# Nanobody variants against UPF0102 protein Rsph17029_0461

The target was UPF0102 protein Rsph17029_0461 from Cereibacter sphaeroides.

Target sequence: MSGEVSYYAGQTAEEAVARIYDRSGRPVAARRWRGVSGEIDLIAREGAEVIFIEVKKSKSHAAAAARLSRRQMDRIYGAASEFLAGEPRGQLTASRFDVALVDALGRVEIIENAFAA

Starting nanobody (VHH) sequence, numbered sequentially along the chain: EVQLLESGGGEVQPGGSLRLSCAASGFTFSDYSMSWYRQAPGKQREWVSVIFRDGGTLYAESVKGRFTISRDNAKNTLYLQMSSLRAEDTAVYYCAKGRLDGGTGEFLGIDYWGQGTLVTVKP

This is the structural model for those sequences.
């Protein structure tokens, strides 16, 4: 069986990652959320904490990680701040940034709290 | 039972170097990604670096070019070579074991943490 079995046929990398968060008690609150500064792939919640998730897919986890850039992360930070402005506690809302790396077989590696924001 | 035992912390002058080690037992070391995290007083624990099963690495921007993660699968040991140390690198450093989703959709994240080793960079 190919990486399609790992993805469940027809599923994108973002859908696979979203299901992992949902199954682990961290329900996905938004997908492809667009602010003025940029787009966030997934937003999940764990209690009162907001989790901003960047999804990268490549042939390997190491190759997926190499696709992260400082410029991309800066846009994500801006969009995250815009999202938090709509939360009851605003910028005081507990939050973190996770990176989900997906390989060619659909296997997911999650780096929790990958960026100090 | 999984155990992660960090060592190699200590006091160092700015610009100095240290090498941290993490001895791992209770699991097949080569099957998992391994990470370093750190926690300064009054701050949240933050990710420093990861090394994947295939040897690929990723670093937090604050340490890129100064720190090098490596592993020795024959010795079940994870390493962090730190150079050009700065006062802001002062923290307790933790070894962390990941878990890889084998295609079943099971959650992947940090399974186990070591107890930490203190690195102090003098002002």
């Amino acid at each position: 069986m190919s990486g399609e079995v790992s993805y469940y046929a027809g599923q994108t990398a973002e859908e696979a990652v979203a299901r992992i968060y949902d199954r682990s008690g961290r329900p996905v609150a938004a997908r492809r959320w667009r602010g003025v500064s940029g787009e966030i792939d997934l937003i999940a919640r764990e209690g009162a904490e907001v989790i901003f998730i960047e999804v990268k897919k490549s042939k390997s986890h190491a190759a997926a990680a190499a696709r992260l850039s400082r410029r991309q992360m800066d846009r994500i930070y801006g969009a995250a701040s815009e999202f938090l402005a709509g939360e009851p506690r605003g910028q005081l809302t507990a939050s973190r940034f996770d990176v989900a790396l997906v390989d060619a077989l659909g296997r997911v590696e999650i780096i929790e709290n990958a960026f100090a924001a | 039972e999984v155990q992660l035992l960090e060592s190699g912390g200590g006091e160092v002058q700015p610009g100095g170097s240290l090498r941290l080690s993490c001895a791992a037992s209770g699991f097949t070391f080569s099957d998992y990604s391994m990470s370093w995290y750190r926690q300064a007083p009054g701050k949240q624990r933050e990710w420093v670096s990861v090394i994947f099963r295939d040897g690929g690495t990723l670093y937090a921007e604050s340490v890129k070019g100064r720190f090098t993660i490596s592993r020795d699968n024959a010795k079940n040991t994870l390493y962090l070579q730190m150079s050009s140390l700065r006062a802001e690198d002062t923290a307790v450093y933790y070894c962390a074991k990941g878990r890889l989703d084998g295609g079943t959709g099971e959650f992947l994240g940090i399974d186990y943490w070591g107890q930490g080793t203190l690195v102090t960079v003098k002002p």

All structures and binding outcomes described here were computed, not measured by experiment.

## Trial 1: G103S

G103S, in CDR3, was predicted to bind better than the starting design and gave the new parent sequence. Binder Gly103 had grazed target Arg107, whereas serine brushed target Arg23. Elsewhere, binder Glu106 gained packing against target Ile20, and binder Phe52 lost it against target Ala65. These contacts did not clearly explain the gain.

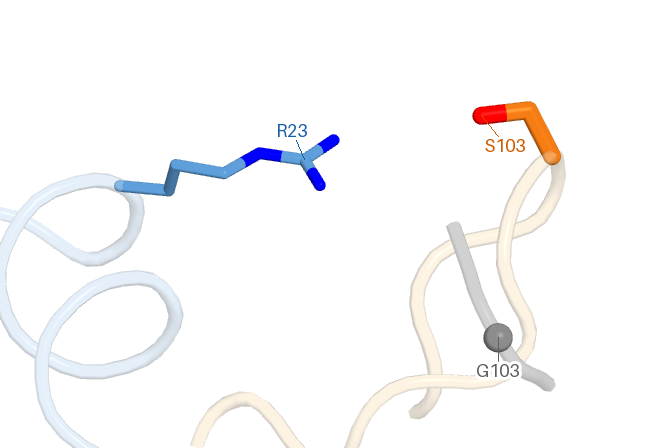
G103S beside target Arg23, with the old residue in gray, the new one in orange and the target in blue. Throughout, dashed lines are the polar contacts of just the one model drawn; a bond that most other predictions lack is treated as absent in the text.

## Trial 2: G56S/L108Y

Pairing G56S in CDR2 with L108Y in CDR3 came out far behind in the prediction, so the parent sequence stood. Binder Gly56 had lacked a steady partner, and binder Leu108 had only skimmed target Ser24 and Arg26. The variant could not be placed reliably on the target, and the effects of the two changes could not be separated.

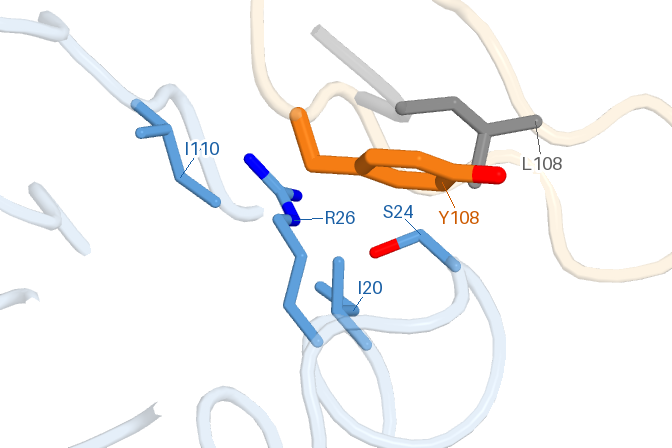
L108Y with target Ile20, Ser24, Arg26 and Ile110.

## Trial 3: E106S

The CDR3 change E106S was superior by the score and was kept. Glutamate had formed salt bridges with target Arg19 and Arg23 and rested against target Ile20. Serine instead packed against target Val108 and hydrogen-bonded to its backbone, while binder Phe107 gained a main-chain hydrogen bond with target Ile110. The small polar residue may have let the loop settle along this target strand, outweighing the lost charge pairs.

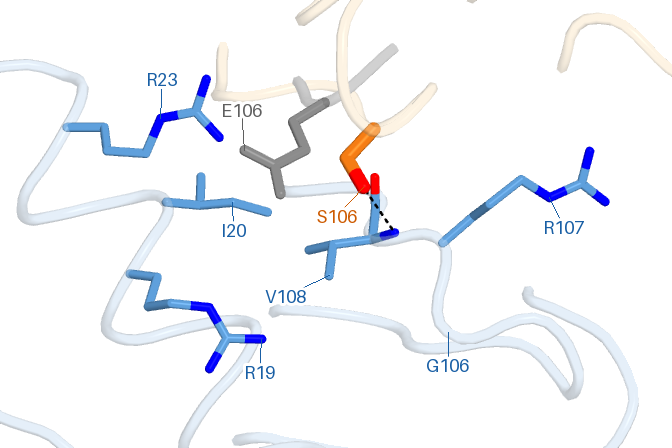
E106S with target Arg19, Ile20, Arg23 and Val108.

## Trial 4: D101P

D101P, in CDR3, was predicted to bind far worse and was dropped. Binder Asp101 had formed a salt bridge with Arg23 on a target helix, and the proline variant had no dependable bound arrangement. Proline removes both the charge and the backbone NH and restricts the chain, any of which could have contributed.

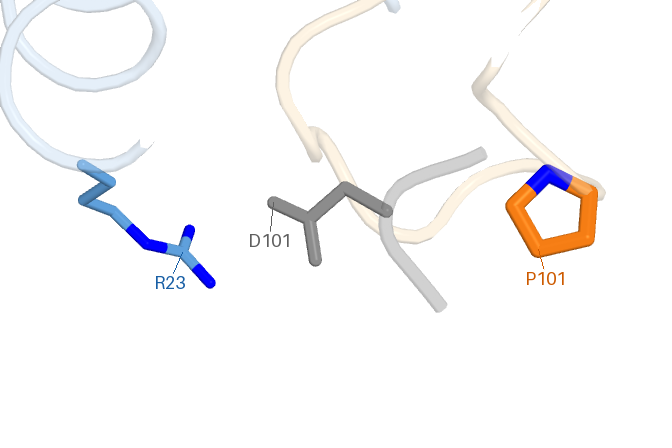
D101P laid onto the earlier design's pose, with target Arg23.

## Trial 5: S106I

With S106I in CDR3, the design was far inferior by the score, and serine stayed. Binder Ser106 had both packed against target Val108 and hydrogen-bonded to its backbone, but with isoleucine the binder's placement became uncertain. A branched hydrocarbon side chain cannot hydrogen-bond and may have been awkward to fit so near the strand.

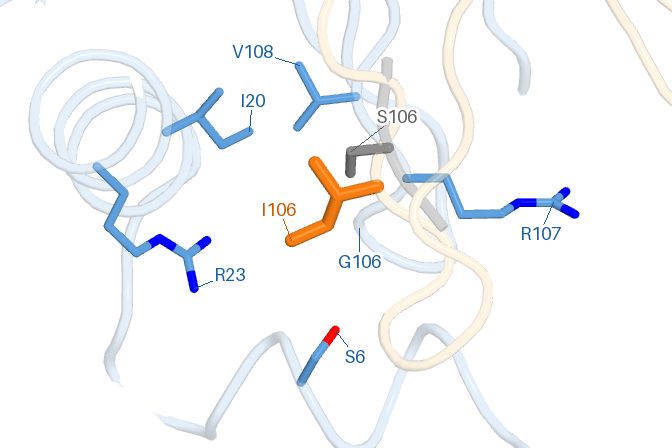
S106I with target Ile20, Arg23, Arg107 and Val108.

## Trial 6: R99Y

R99Y, in CDR3, came out behind in the prediction and was not kept. Arginine had made glancing contact with target Ser24, while tyrosine found no consistent partner. The binder shifted, and its Phe52 regained packing against target Ala65. With so little direct contact at stake, the cost may have arisen through loop shape.

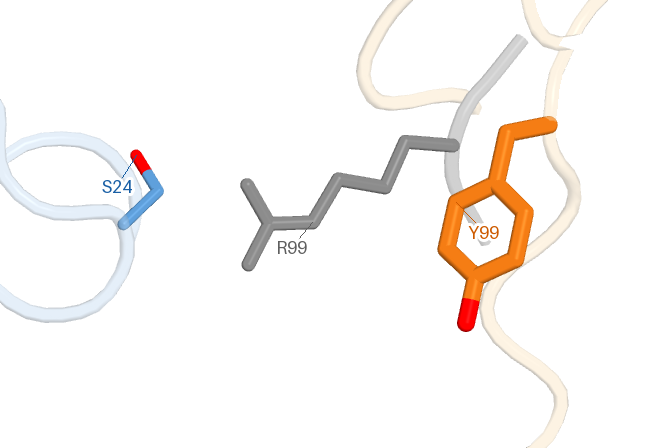
R99Y with target Ser24.

## Trial 7: F107R/I110V

The CDR3 pair F107R/I110V was predicted to bind better, and both changes entered the parent sequence. Binder Phe107 had made main-chain hydrogen bonds with target Val108 and Ile110 and packed against target Glu109. Its arginine replacement merely brushed target Ser24 and Arg26. Binder residue 110 lightly touched target Glu112 both before and after.

As the binder moved, its Leu108 gained packing against target Tyr21 and Arg26, and its Phe52 against target Ala65. Binder Ser106 lost its hold on target Val108, and binder Tyr37 its packing against target Glu112. The new packing may have outweighed the losses, but neither change could be credited alone.

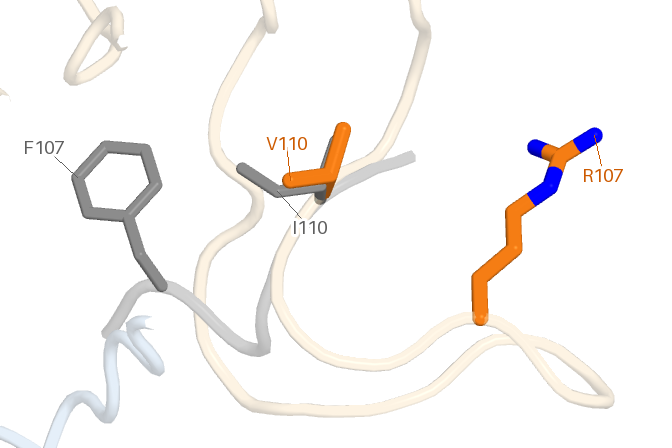
F107R/I110V with the old binder laid onto the new pose and no target residue near enough to draw.

## Trial 8: R53W

R53W, in CDR2, fell far behind in the prediction and was rejected. Binder Arg53 had sat near the like-charged target Arg107, and tryptophan packed against that residue instead. The binder shifted, restoring contacts between its Ser106 and target Val108 but losing the packing that its Phe52 and Leu108 had gained in trial 7. Removing an apparent repulsion seemingly did not repay this rearrangement.

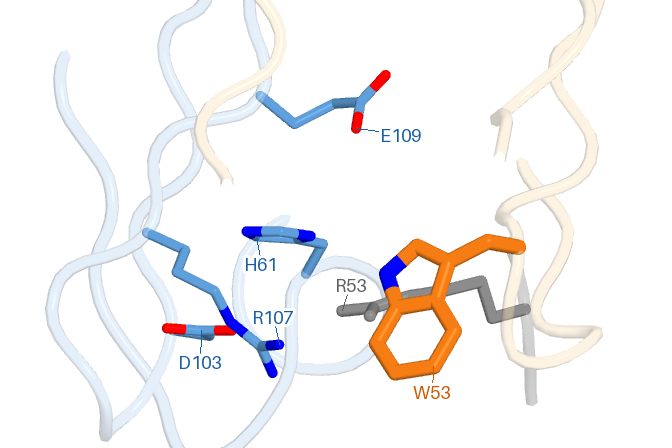
R53W with target His61, Asp103, Arg107 and Glu109.

## Trial 9: S33R

The CDR1 change S33R was predicted to bind far worse, leaving the parent sequence unchanged. Binder Ser33 had hydrogen-bonded to target Glu109, and the arginine variant yielded no reliable complex. Although arginine can pair with glutamate, it was perhaps too long for a site that serine already reached.

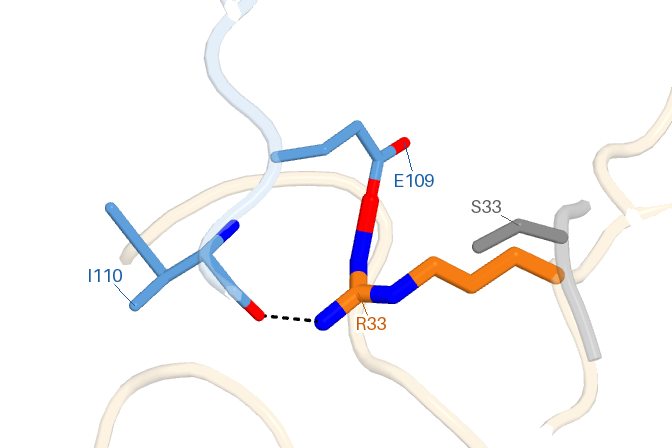
S33R with target Glu109 and Ile110.

## Trial 10: D101P

Tried on the updated parent sequence, D101P was far inferior by the score and was again discarded. Here binder Asp101 had packed against target Arg107 and hydrogen-bonded to the backbone of target Val108, partly through its own main chain. Proline kept only the packing, consistent with its lack of a backbone NH or polar side chain.

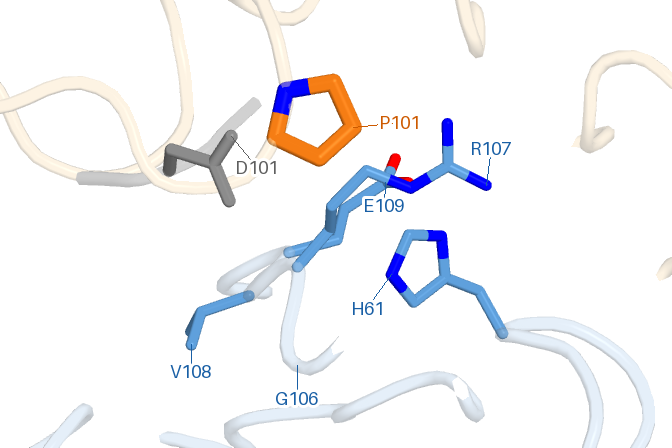
D101P with target His61, Arg107, Val108 and Glu109.

## Trial 11: S103G

S103G, restoring the original CDR3 glycine, came out ahead in the prediction and was adopted. Serine had grazed target Ile20, Arg23 and Ser24, and glycine still skimmed the first two. Next door, binder Gly102 gained a main-chain hydrogen bond with target Val108, perhaps helped by the added flexibility. Since the opposite change was favored in trial 1, the preference apparently depended on the surrounding loop.

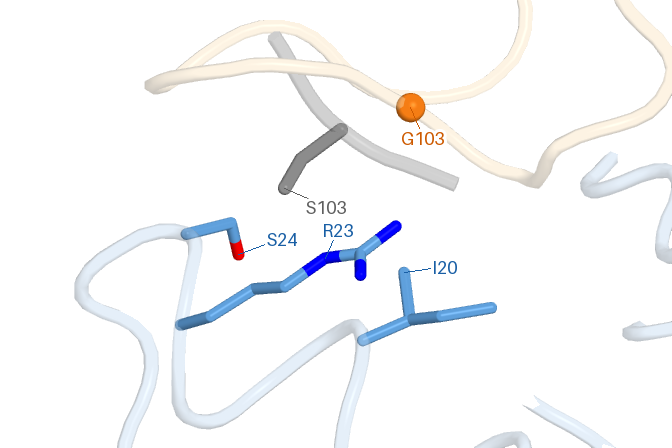
S103G with target Ile20, Arg23 and Ser24.

## Trial 12: G102R/G103N

Together, G102R/G103N in CDR3 were predicted to bind far worse, and both glycines stayed. Binder Gly102 had paired with the backbone of target Val108, and binder Gly103 had brushed the target helix, but neither replacement held a steady contact. The binder shifted, and its Leu100 lost contact with target Arg107, Val108 and Glu109. New framework contacts through Tyr37, Arg45 and Leu58 apparently could not offset this loosening from the strand.

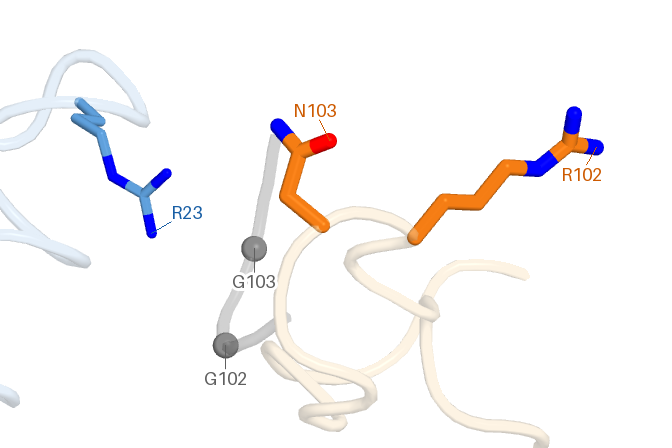
G102R/G103N with target Arg23, the old binder laid onto the new pose.

## Trial 13: L100Q/G109V

The CDR3 variant L100Q/G109V was far inferior by the score and was set aside. Binder Leu100 had lain against target Arg107 and Glu109 and paired with the backbone of target Val108, while binder Gly109 had just reached target Ile110. The variant had no trustworthy placement. Lost hydrophobic packing or added bulk at the glycine could each have been responsible.

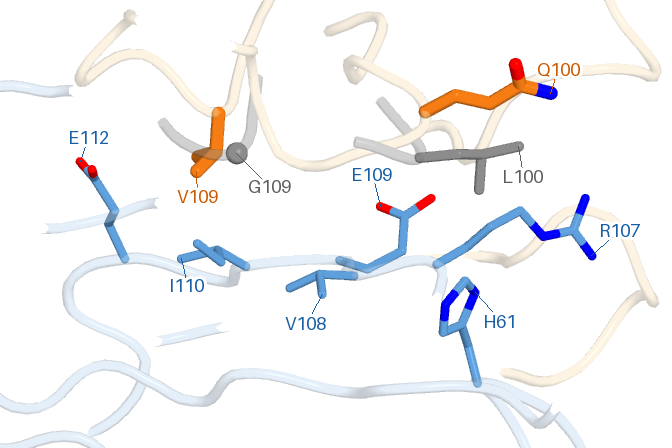
L100Q/G109V with target Arg107, Val108, Glu109 and Ile110.

## Trial 14: R99F/D101P

R99F/D101P, in CDR3, came out far behind in the prediction and was not carried forward. Binder Arg99 had made only faint contact with target Val108 and Glu109, as had binder Asp101 with target Gly3, Ile20, Arg23 and Val108. No convincing complex emerged for the variant. Proline alone had already been costly twice, so the result said little about phenylalanine.

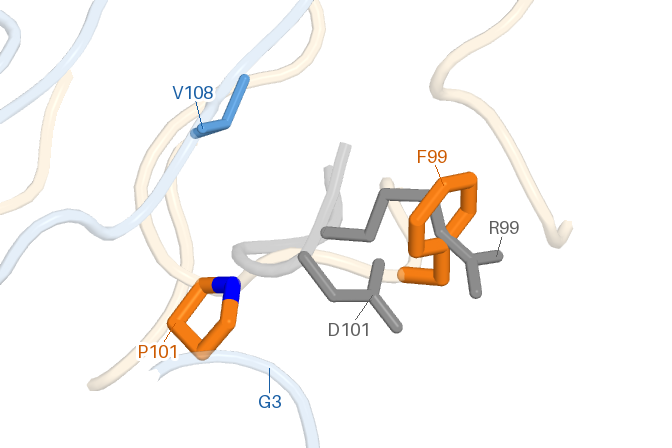
R99F/D101P laid onto the earlier design's pose, with target Gly3 and Val108.

## Trial 15: G56S

On its own, the CDR2 change G56S was predicted to bind worse, and glycine was retained. Both residues only grazed target Ala62. In the framework, the backbone of binder Arg45 gained a hydrogen bond to target Asn113, while binder Glu61 lost a salt bridge with target Arg70. Local contacts did not explain the result, although the loop may prefer glycine's backbone freedom.

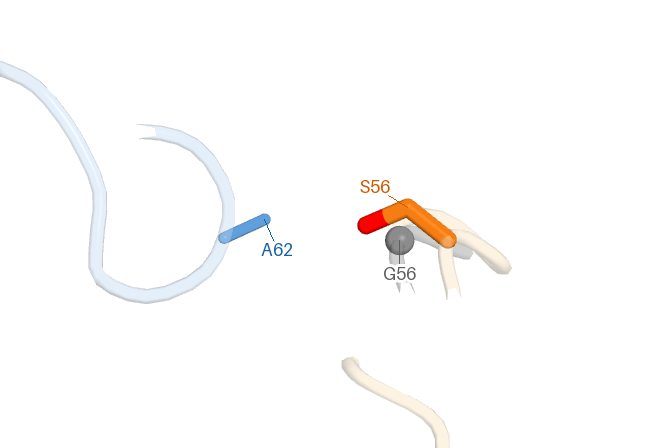
G56S with target Ala62.

## Trial 16: L58A/R107F

Combining L58A in CDR2 with R107F in CDR3 was superior by the score, and both were kept. Binder Leu58 had skimmed target Ala65, Leu68 and Ile111, of which alanine reached only Ala65. Binder Arg107 had lacked a stable partner, whereas phenylalanine packed against target Glu109 and restored main-chain bonds with target Val108 and Ile110.

The binder moved, and its framework Tyr37, Gln44 and Trp47 gained hydrogen bonds to the backbones of target Glu112, Ser95 and Asn113, respectively. Binder Phe52, Glu61 and Leu100 lost their respective contacts with target Ala65, Arg70 and Arg107. More extensive backbone bonding may explain the gain, but neither change was tested alone.

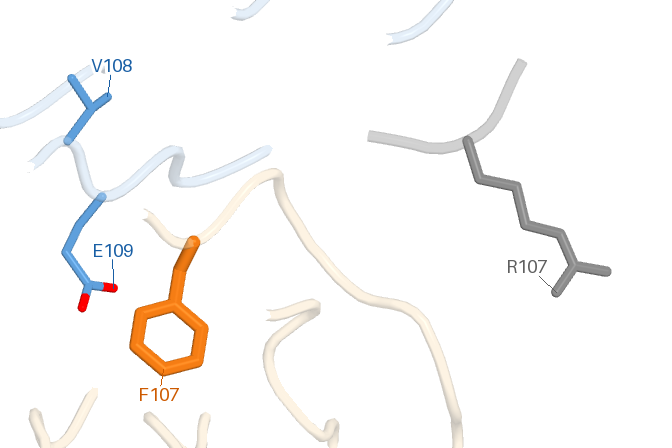
R107F with target Val108 and Glu109, the old binder laid onto the new pose.

## The L58A/E106S/I110V design

Trial 16 gave the best design overall, which was predicted to bind far better than the start and had a confidently modelled interface. Binder positions 103 and 107 had returned to their original residues, leaving L58A/E106S/I110V as the net changes.

Final sequence: EVQLLESGGGEVQPGGSLRLSCAASGFTFSDYSMSWYRQAPGKQREWVSVIFRDGGTAYAESVKGRFTISRDNAKNTLYLQMSSLRAEDTAVYYCAKGRLDGGTGSFLGVDYWGQGTLVTVKP

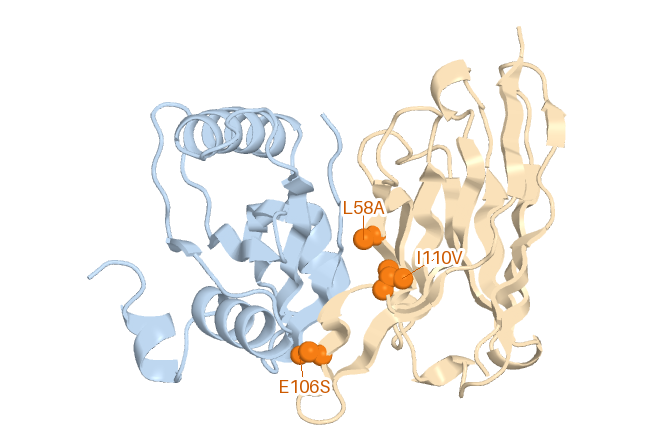
The whole final complex, with the target in pale blue, the binder in pale orange and side chains that differ from the start as orange spheres.

## What the predictions favored

The predictions favored a CDR3 lying along the target strand around Val108 to Ile110. At binder position 106, small polar serine was preferred to glutamate or isoleucine. Binder Phe107 supplied backbone pairing and aromatic packing, although arginine had been accommodated there in another pose. Binder Asp101 offered an acidic partner to target Arg23, and the backbones of binder Leu108 and Val110 bonded to target Arg26 and Glu112, respectively.

Outside CDR3, the favored binder presented a short hydrogen-bonding Ser33 to target Glu109 and an aromatic Phe52 to target His61, Ala62, Leu101 and Glu109. Its framework also contributed, with Tyr37 on target Glu112, Trp47 on target Ile111 and Ala114, Gln44 at target Ser95 and Glu61 against target Met73. Phe52 and these framework residues were never varied, so their importance was inferred from contacts alone.

The predictions disfavored proline at binder position 101, arginine at 33, tryptophan at 53 and, less sharply, tyrosine at 99 and serine at 56. Every paired change that replaced a loop glycine also fared much worse, though the glycine's share was not isolated. Overall, preserving the loop's fit against the target backbone appeared to matter more than adding bulk or matching charges.